Designing a minibinder against a bacterial phasin

A phenylalanine stood out along one helix of this target, a bacterial phasin protein, offering its flat ring as a surface for a binder to lean on. The site around it was long and mostly helical, with oily side chains bordered by polar and charged ones. The binder was a 68-residue miniprotein with two helices. Every structure and outcome here came from a computational prediction, and no binding was measured.

Target sequence: METAKLAKQTLAFQKTMFDNSYNAMLMVQDQSEKVLNSYLDQLPWVTEESKSSLKSSIDMAKQARDDFKKAVEDGFAKFEELIEEK

Starting binder: SDELRKIVKILRGEVRIYEGVVKQLEKDLKEAEDSGDMSKIAIKYIAALKEYISALEGVIEKIEAMIN

The two are predicted to dock like this:
Amino acid sequence: METAKLAKQTLAFQKTMFDNSYNAMLMVQDQSEKVLNSYLDQLPWVTEESKSSLKSSIDMAKQARDDFKKAVEDGFAKFEELIEEK
Amino acid sequence: SDELRKIVKILRGEVRIYEGVVKQLEKDLKEAEDSGDMSKIAIKYIAALKEYISALEGVIEKIEAMIN
């Protein structure tokens, strides 16, 4: 009973820490992407094909980042469910 | 090109961080004798991190190709 309460408190703390870390990561990556796009527009040797290919890779990375967040959130939800059952 | 190198350095730092997390999670999973729901959660988390690392490495490759 006290172990279950401690586990629940630890989980809530870890969830908060993850949310804060993830949001900080998003801010850095979004700013880096803006800087990258602005800089690439200034490079005459970078073709539109190269920019399009890079954009596709960034979009794939953003999707993988989302999938990672969802996997973590699903893990938190499942762990919380297991604690609540006993 | 200096700006591109700074961006690559940031992305490589992120790759290193997540590779460390994967290595630690795989070690924890190997040492745990839990084959239930917690192991399944860890396996999914590891797989998602590996996909994210691979996607980041793809972005790095494309940016590096733009550096003269």

Below, three-letter names such as Phe68, that phenylalanine, belong to the target, and spelled-out names belong to the binder. The binder's first helix ran past Tyr39, Leu36, Gln29 and Met25, while its second stretched from Leu82, across Phe68, to Trp45. A script chose the edits, and each round was compared with the reference, the best design so far.

Round 1 changed aspartate 2 to tryptophan and tyrosine 52 to aspartate. The aspartate had only grazed Tyr39, while the tyrosine, midway along the second helix, lay against Met25, Ala64 and Arg65 and hydrogen-bonded to Gln29. The variant came out far behind in the prediction, with no reliable placement on the target. A short, charged side chain probably could not replace the ring, though the tryptophan may have contributed.

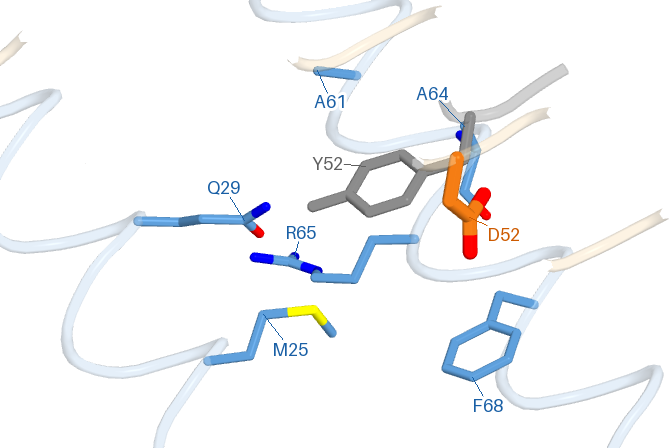
Tyrosine 52 to aspartate near Met25, Gln29 and Arg65, with the old side chain gray, the new one orange and target residues blue. Each close-up shows one of several predicted models, with close polar atoms joined by dashes; the description keeps to bonds found in a majority of the models.

Round 2 made one edit, alanine 48 to valine, where the second helix rested on Phe68. It scored far below the reference, and its pose was uncertain. Valine branches right next to the backbone, which may have crowded the target's ring and is also less favorable in a helix.

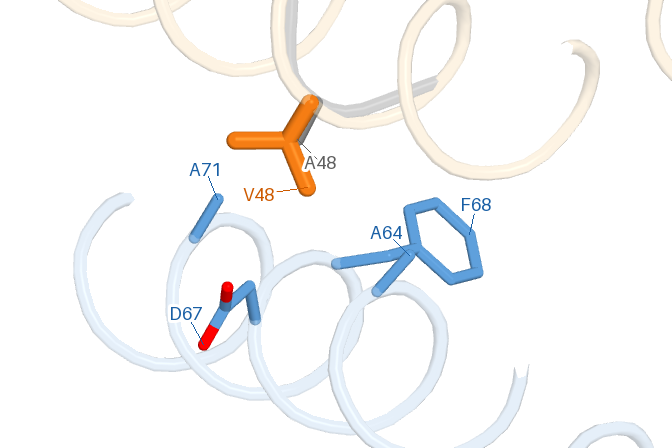
Alanine 48 to valine, overlaid on the reference pose beside Asp67, Phe68 and Ala71.

Round 3 paired tyrosine 45 to tryptophan with tyrosine 52 to glutamine. The former had covered Phe68 and Val72, and the latter had sat among Met25, Gln29, Ala64 and Arg65. The pair fell far behind, without a dependable pose. Extra bulk at 45 or the missing ring at 52 could each have been responsible.

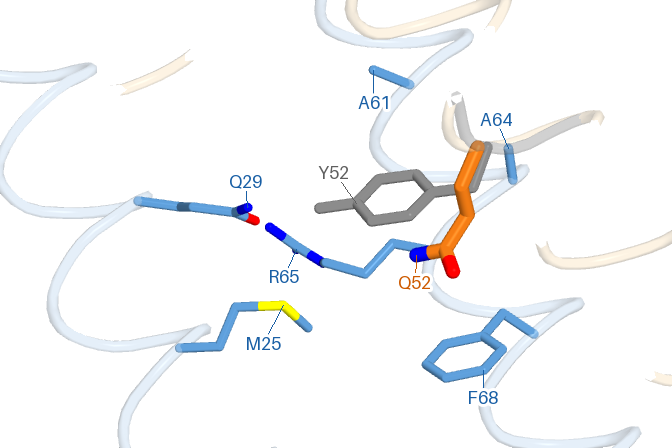
Tyrosine 52 to glutamine, overlaid on the reference pose near Met25, Gln29 and Arg65.

In round 4 the edits were tyrosine 18 to asparagine and tyrosine 52 to tryptophan, on the first and second helices respectively. Both old rings had touched Met25. This design also scored far below the reference and could not be placed with confidence. Asparagine may have offered the methionine too little surface, or tryptophan may have been too wide.

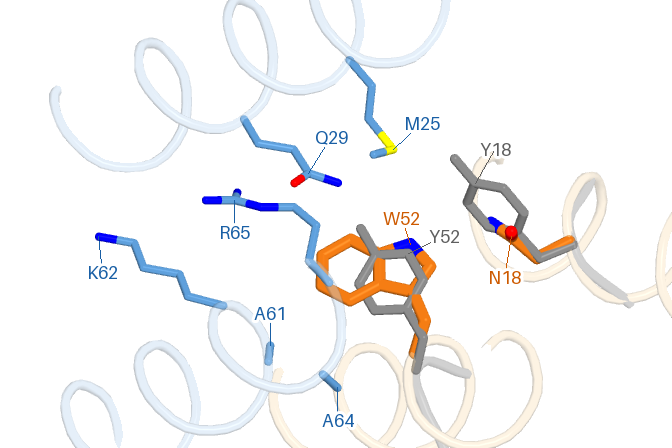
Tyrosine 52 to tryptophan and tyrosine 18 to asparagine, overlaid on the reference pose around Met25, Gln29 and Arg65.

Round 5 changed alanine 48 to arginine, replacing the methyl group that touched Phe68. It came out ahead in the prediction and became the reference. The arginine kept the Phe68 contact and extended to Asp67 and Ala71. Unlike valine, it is slender near the backbone, so it could probably lie along the target without crowding it. Its positive charge may also have suited Asp67, although no salt bridge appeared.

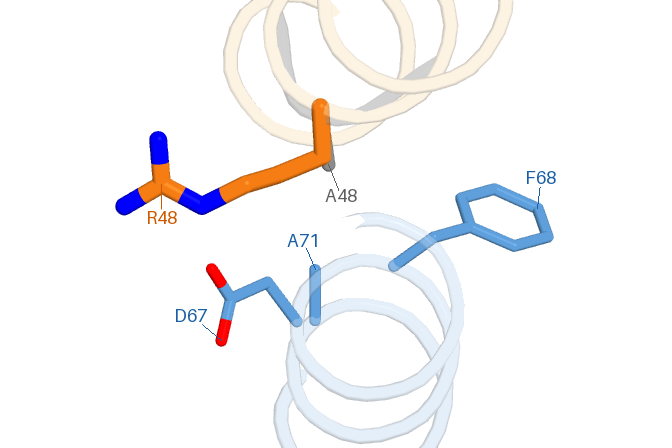
Alanine 48 to arginine beside Asp67, Phe68 and Ala71.

Round 6 combined leucine 49 to phenylalanine with methionine 66 to lysine. The leucine had pressed on Phe68. The methionine, at the end of the second helix, had nestled among Leu40, Val46, Ser50 and Leu54, its backbone hydrogen-bonded to Trp45. The variant landed far behind, with no trustworthy pose. Putting a charge in that oily pocket was plausibly costly, as was enlarging position 49.

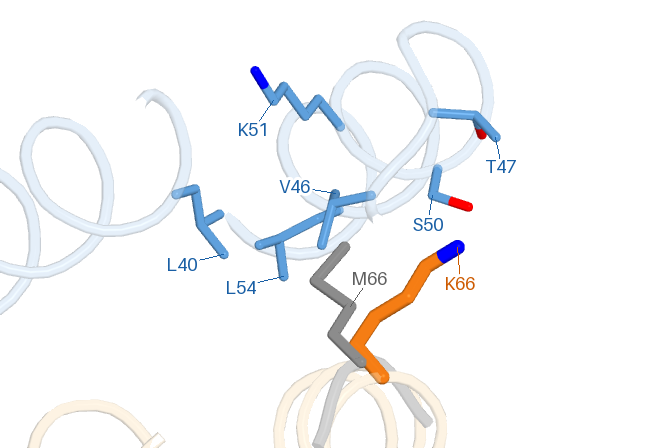
Methionine 66 to lysine, overlaid on the reference pose among Leu40, Val46, Ser50 and Leu54.

Round 7 tried lysine 44 to tyrosine and isoleucine 63 to alanine, both on the second helix. The lysine had touched Ala71 and formed a salt bridge with Asp74, while the isoleucine had packed against Leu36 and Leu54. The result scored below the reference. The tyrosine kept Ala71 but not the salt bridge, the alanine merely brushed Leu54, and methionine 66 lost its backbone bond to Trp45. Thinner packing against the leucines was a likely cost, though it was not tested alone.

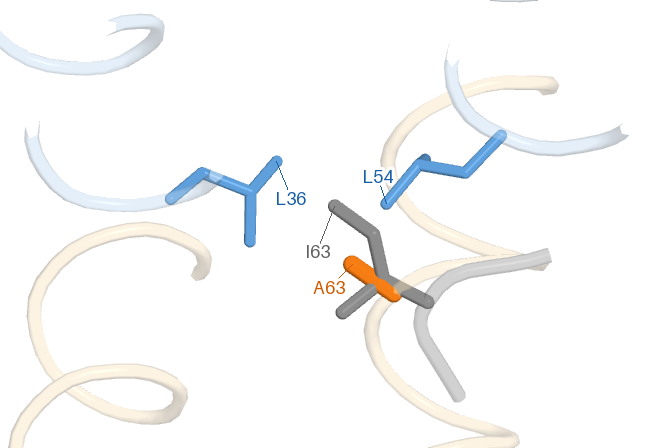
Isoleucine 63 to alanine beside Leu36 and Leu54.

Round 8 changed methionine 38 to serine and tyrosine 52 to arginine. The methionine, early in the second helix, had leaned on Phe79, and the tyrosine had met Ala64, Arg65 and Gln29. The design came out far behind, its position on the target unresolved. Serine offered little oily surface, and the new arginine may have been repelled by Arg65.

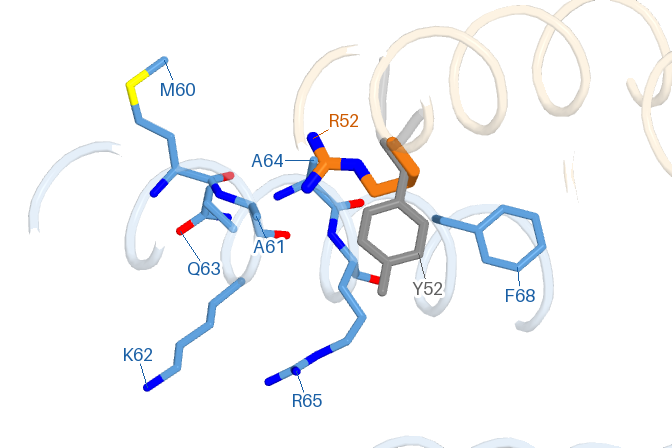
Tyrosine 52 to arginine, overlaid on the reference pose near Ala64, Arg65 and Phe68.

Round 9 brought tyrosine 18 to asparagine together with lysine 62 to arginine. The tyrosine had touched Met25, while the lysine had lain along Ser53, Leu54 and Ser57, hydrogen-bonding to Ser53. The prediction put this pair far behind and gave no firm pose. Since arginine preserved the charge, suspicion fell on the asparagine, shared with round 4, but neither round isolated it.

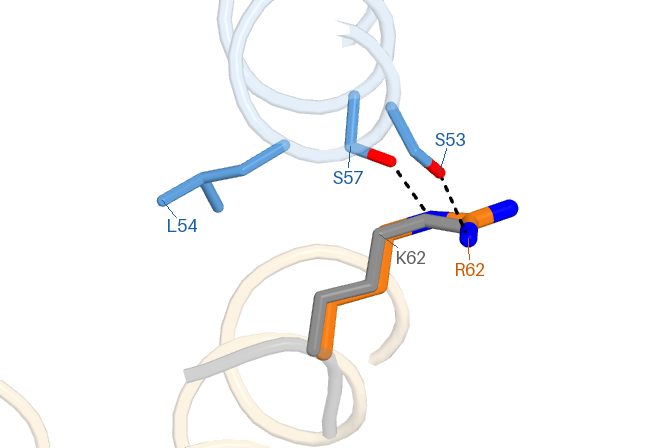
Lysine 62 to arginine beside Ser53, Leu54 and Ser57.

Round 10 tested leucine 49 to tryptophan alone, at a position in contact with Phe68. It scored far below the reference, with no convincing placement. The space beside the target's ring was probably too tight for a large aromatic group, which would also fit the phenylalanine in round 6.

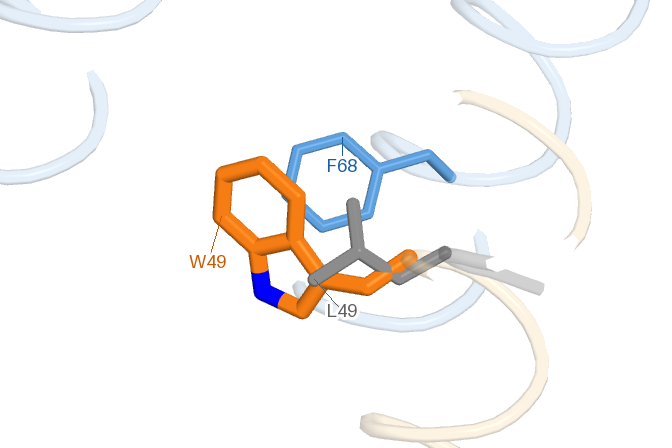
Leucine 49 to tryptophan next to Phe68.

Round 11 made leucine 49 to glutamine and alanine 55 to glycine, replacing side chains that rested on Phe68 and Ala61 respectively. The variant finished far behind and lacked a reliable pose. Glutamine may have been too polar for this spot, while glycine removed a methyl group and tends to loosen helices.

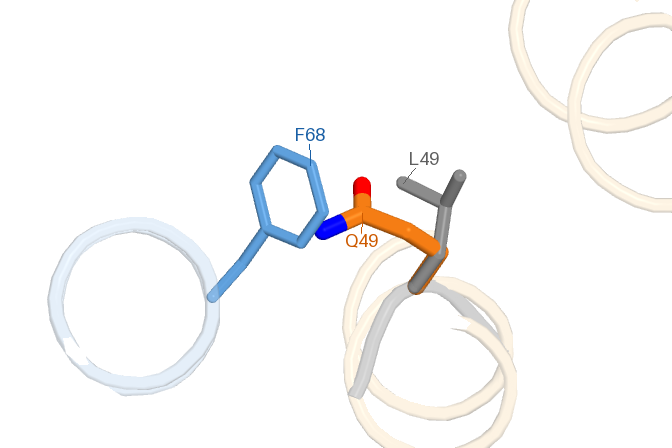
Leucine 49 to glutamine, overlaid on the reference pose next to Phe68.

Round 12 edited the first helix with leucine 4 to valine and glutamate 14 to leucine. The leucine had packed on Tyr39, and the glutamate had hydrogen-bonded to Gln29. This design came out behind in the prediction. The valine touched both Leu36 and Tyr39, but the new leucine scarcely reached Gln29, and isoleucine 63 slipped away from Leu54. Losing the hydrogen bond was one plausible cause.

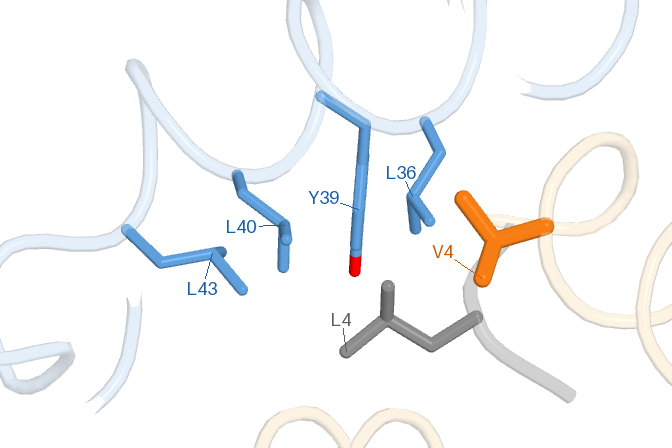
Leucine 4 to valine near Leu36, Tyr39, Leu40 and Leu43.

Round 13 changed arginine 48 to histidine and tyrosine 52 to histidine. The arginine had spanned Asp67, Phe68 and Ala71, and the tyrosine had contacted Gln29, Ala64 and Arg65. The variant scored far below the reference, and no pose could be trusted. Histidine may have lacked the reach needed at 48, or been too small and polar at 52.

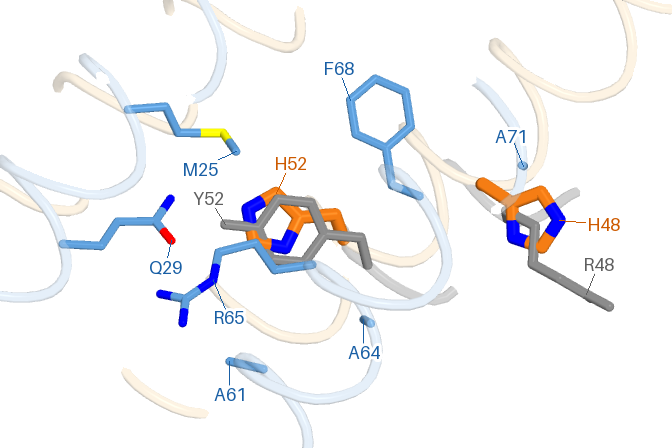
Arginine 48 to histidine and tyrosine 52 to histidine near Gln29, Arg65, Phe68 and Ala71.

Round 14 paired serine 1 to alanine with arginine 48 to leucine. The serine, at the binder's tip, had made a backbone hydrogen bond to Tyr39, while the arginine had lain across Asp67, Phe68 and Ala71. The pair ended far behind, with an uncertain pose. Branched leucine may have fitted poorly at 48, as valine seemed to, though the alanine could have shared the blame.

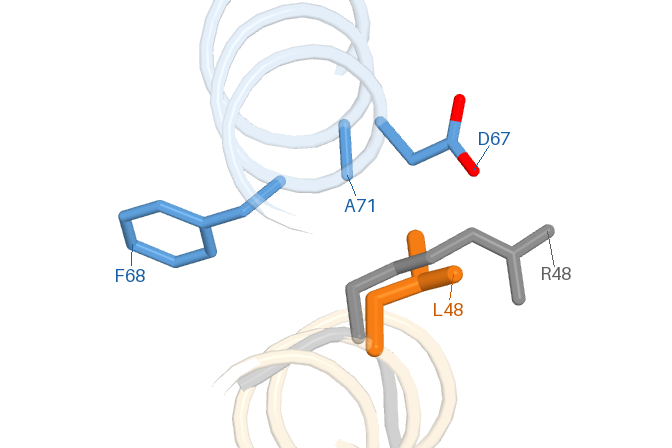
Arginine 48 to leucine, overlaid on the reference pose beside Asp67, Phe68 and Ala71.

Round 15 changed only serine 1 to valine, at the loop residue whose backbone bonded to Tyr39. It scored below the reference. The valine just skimmed Tyr39 and the hydrogen bond was gone, although isoleucine 7 picked up Val35. The branched side chain may have nudged the tip out of position.

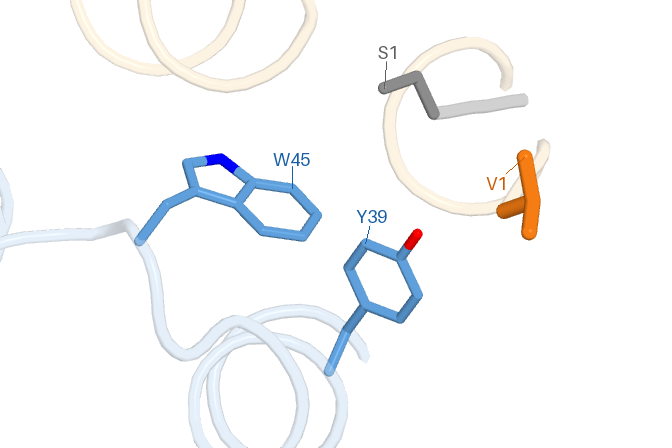
Serine 1 to valine near Tyr39 and Trp45.

Round 16 combined glutamate 14 to glutamine with tyrosine 45 to arginine. The glutamate had hydrogen-bonded to Gln29, and in this reference the tyrosine rested on Ala71 and Val72. The design came out far ahead in the prediction, and both edits were carried forward. Glutamine kept the bond to Gln29, arginine packed against Phe68 and Val72, and isoleucine 7 gained Val35. A flexible chain may have fitted beside Phe68 better than tyrosine or tryptophan, and a neutral amide may have suited Gln29. The modest contact changes did not explain the size of the gain or show which edit drove it.

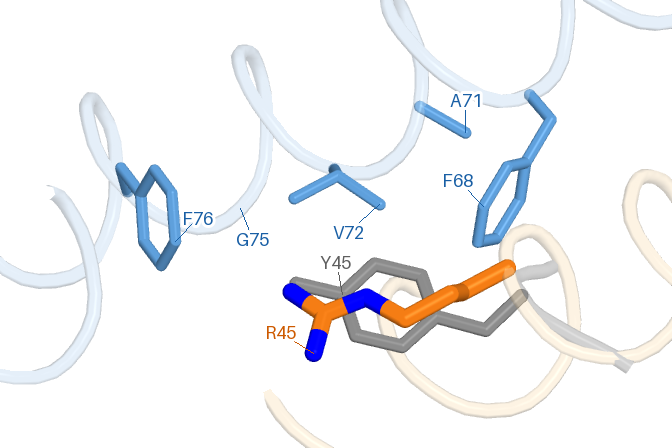
Tyrosine 45 to arginine near Phe68, Ala71 and Val72.

Round 17 tried lysine 44 to histidine and tyrosine 52 to phenylalanine. The lysine had formed a salt bridge with Asp74, while the tyrosine had packed on Met25, Ala64 and Arg65 and bonded to Gln29. The variant scored above the reference and replaced it. Histidine touched Ala71 without the salt bridge, phenylalanine kept the packing without the hydrogen bond, and methionine 38 shifted from Phe79 to Lys78. Together with the earlier edits at 52, this suggested that a six-membered ring mattered more than the hydroxyl, though neither edit could be credited alone.

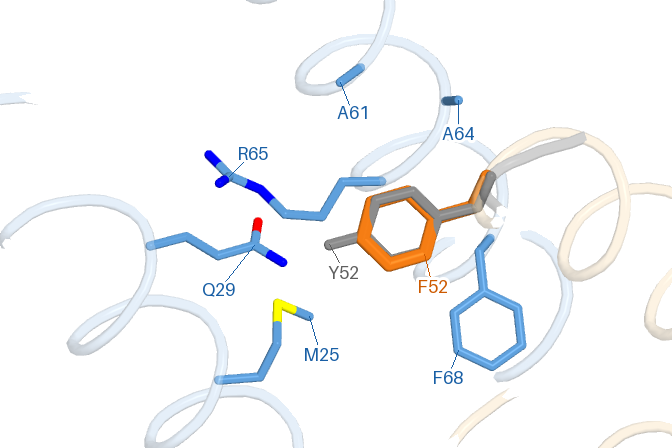
Tyrosine 52 to phenylalanine among Met25, Gln29, Ala64 and Arg65.

That design was the best overall, scoring far above the start with a confidently predicted interface. It carried glutamine 14, histidine 44, arginine 45, arginine 48 and phenylalanine 52.

Final binder: SDELRKIVKILRGQVRIYEGVVKQLEKDLKEAEDSGDMSKIAIHRIARLKEFISALEGVIEKIEAMIN

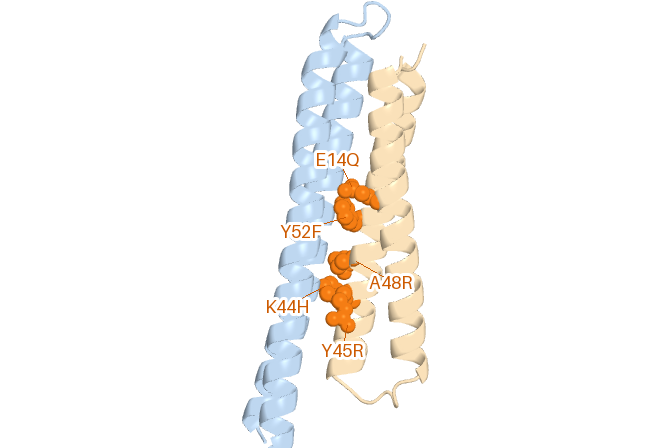
The final complex, with the target pale blue, the binder pale orange and the side chains changed from the start as orange spheres.

For this target, the predictions favored surrounding Phe68 with nonaromatic side chains: leucine at 49 and long, flexible arginines at 45 and 48. Single edits gave the firmest evidence, supporting arginine and opposing valine at 48, opposing tryptophan at 49, and preferring serine to valine at the tip.

Paired edits pointed more tentatively to phenylalanine or tyrosine at 52, tyrosine at 18 against Met25, and a hydrogen-bonding partner for Gln29 at 14. Oily residues held both ends of the modelled interface, with methionine 38 and isoleucine 41 near Lys78, and leucine 4, isoleucine 7, isoleucine 63 and methionine 66 along the patch formed by Leu36, Tyr39, Leu40 and Leu54. The predictions favored keeping those surfaces covered, and avoiding branched side chains at 48, large rings at 49, and charges at 52 or 66.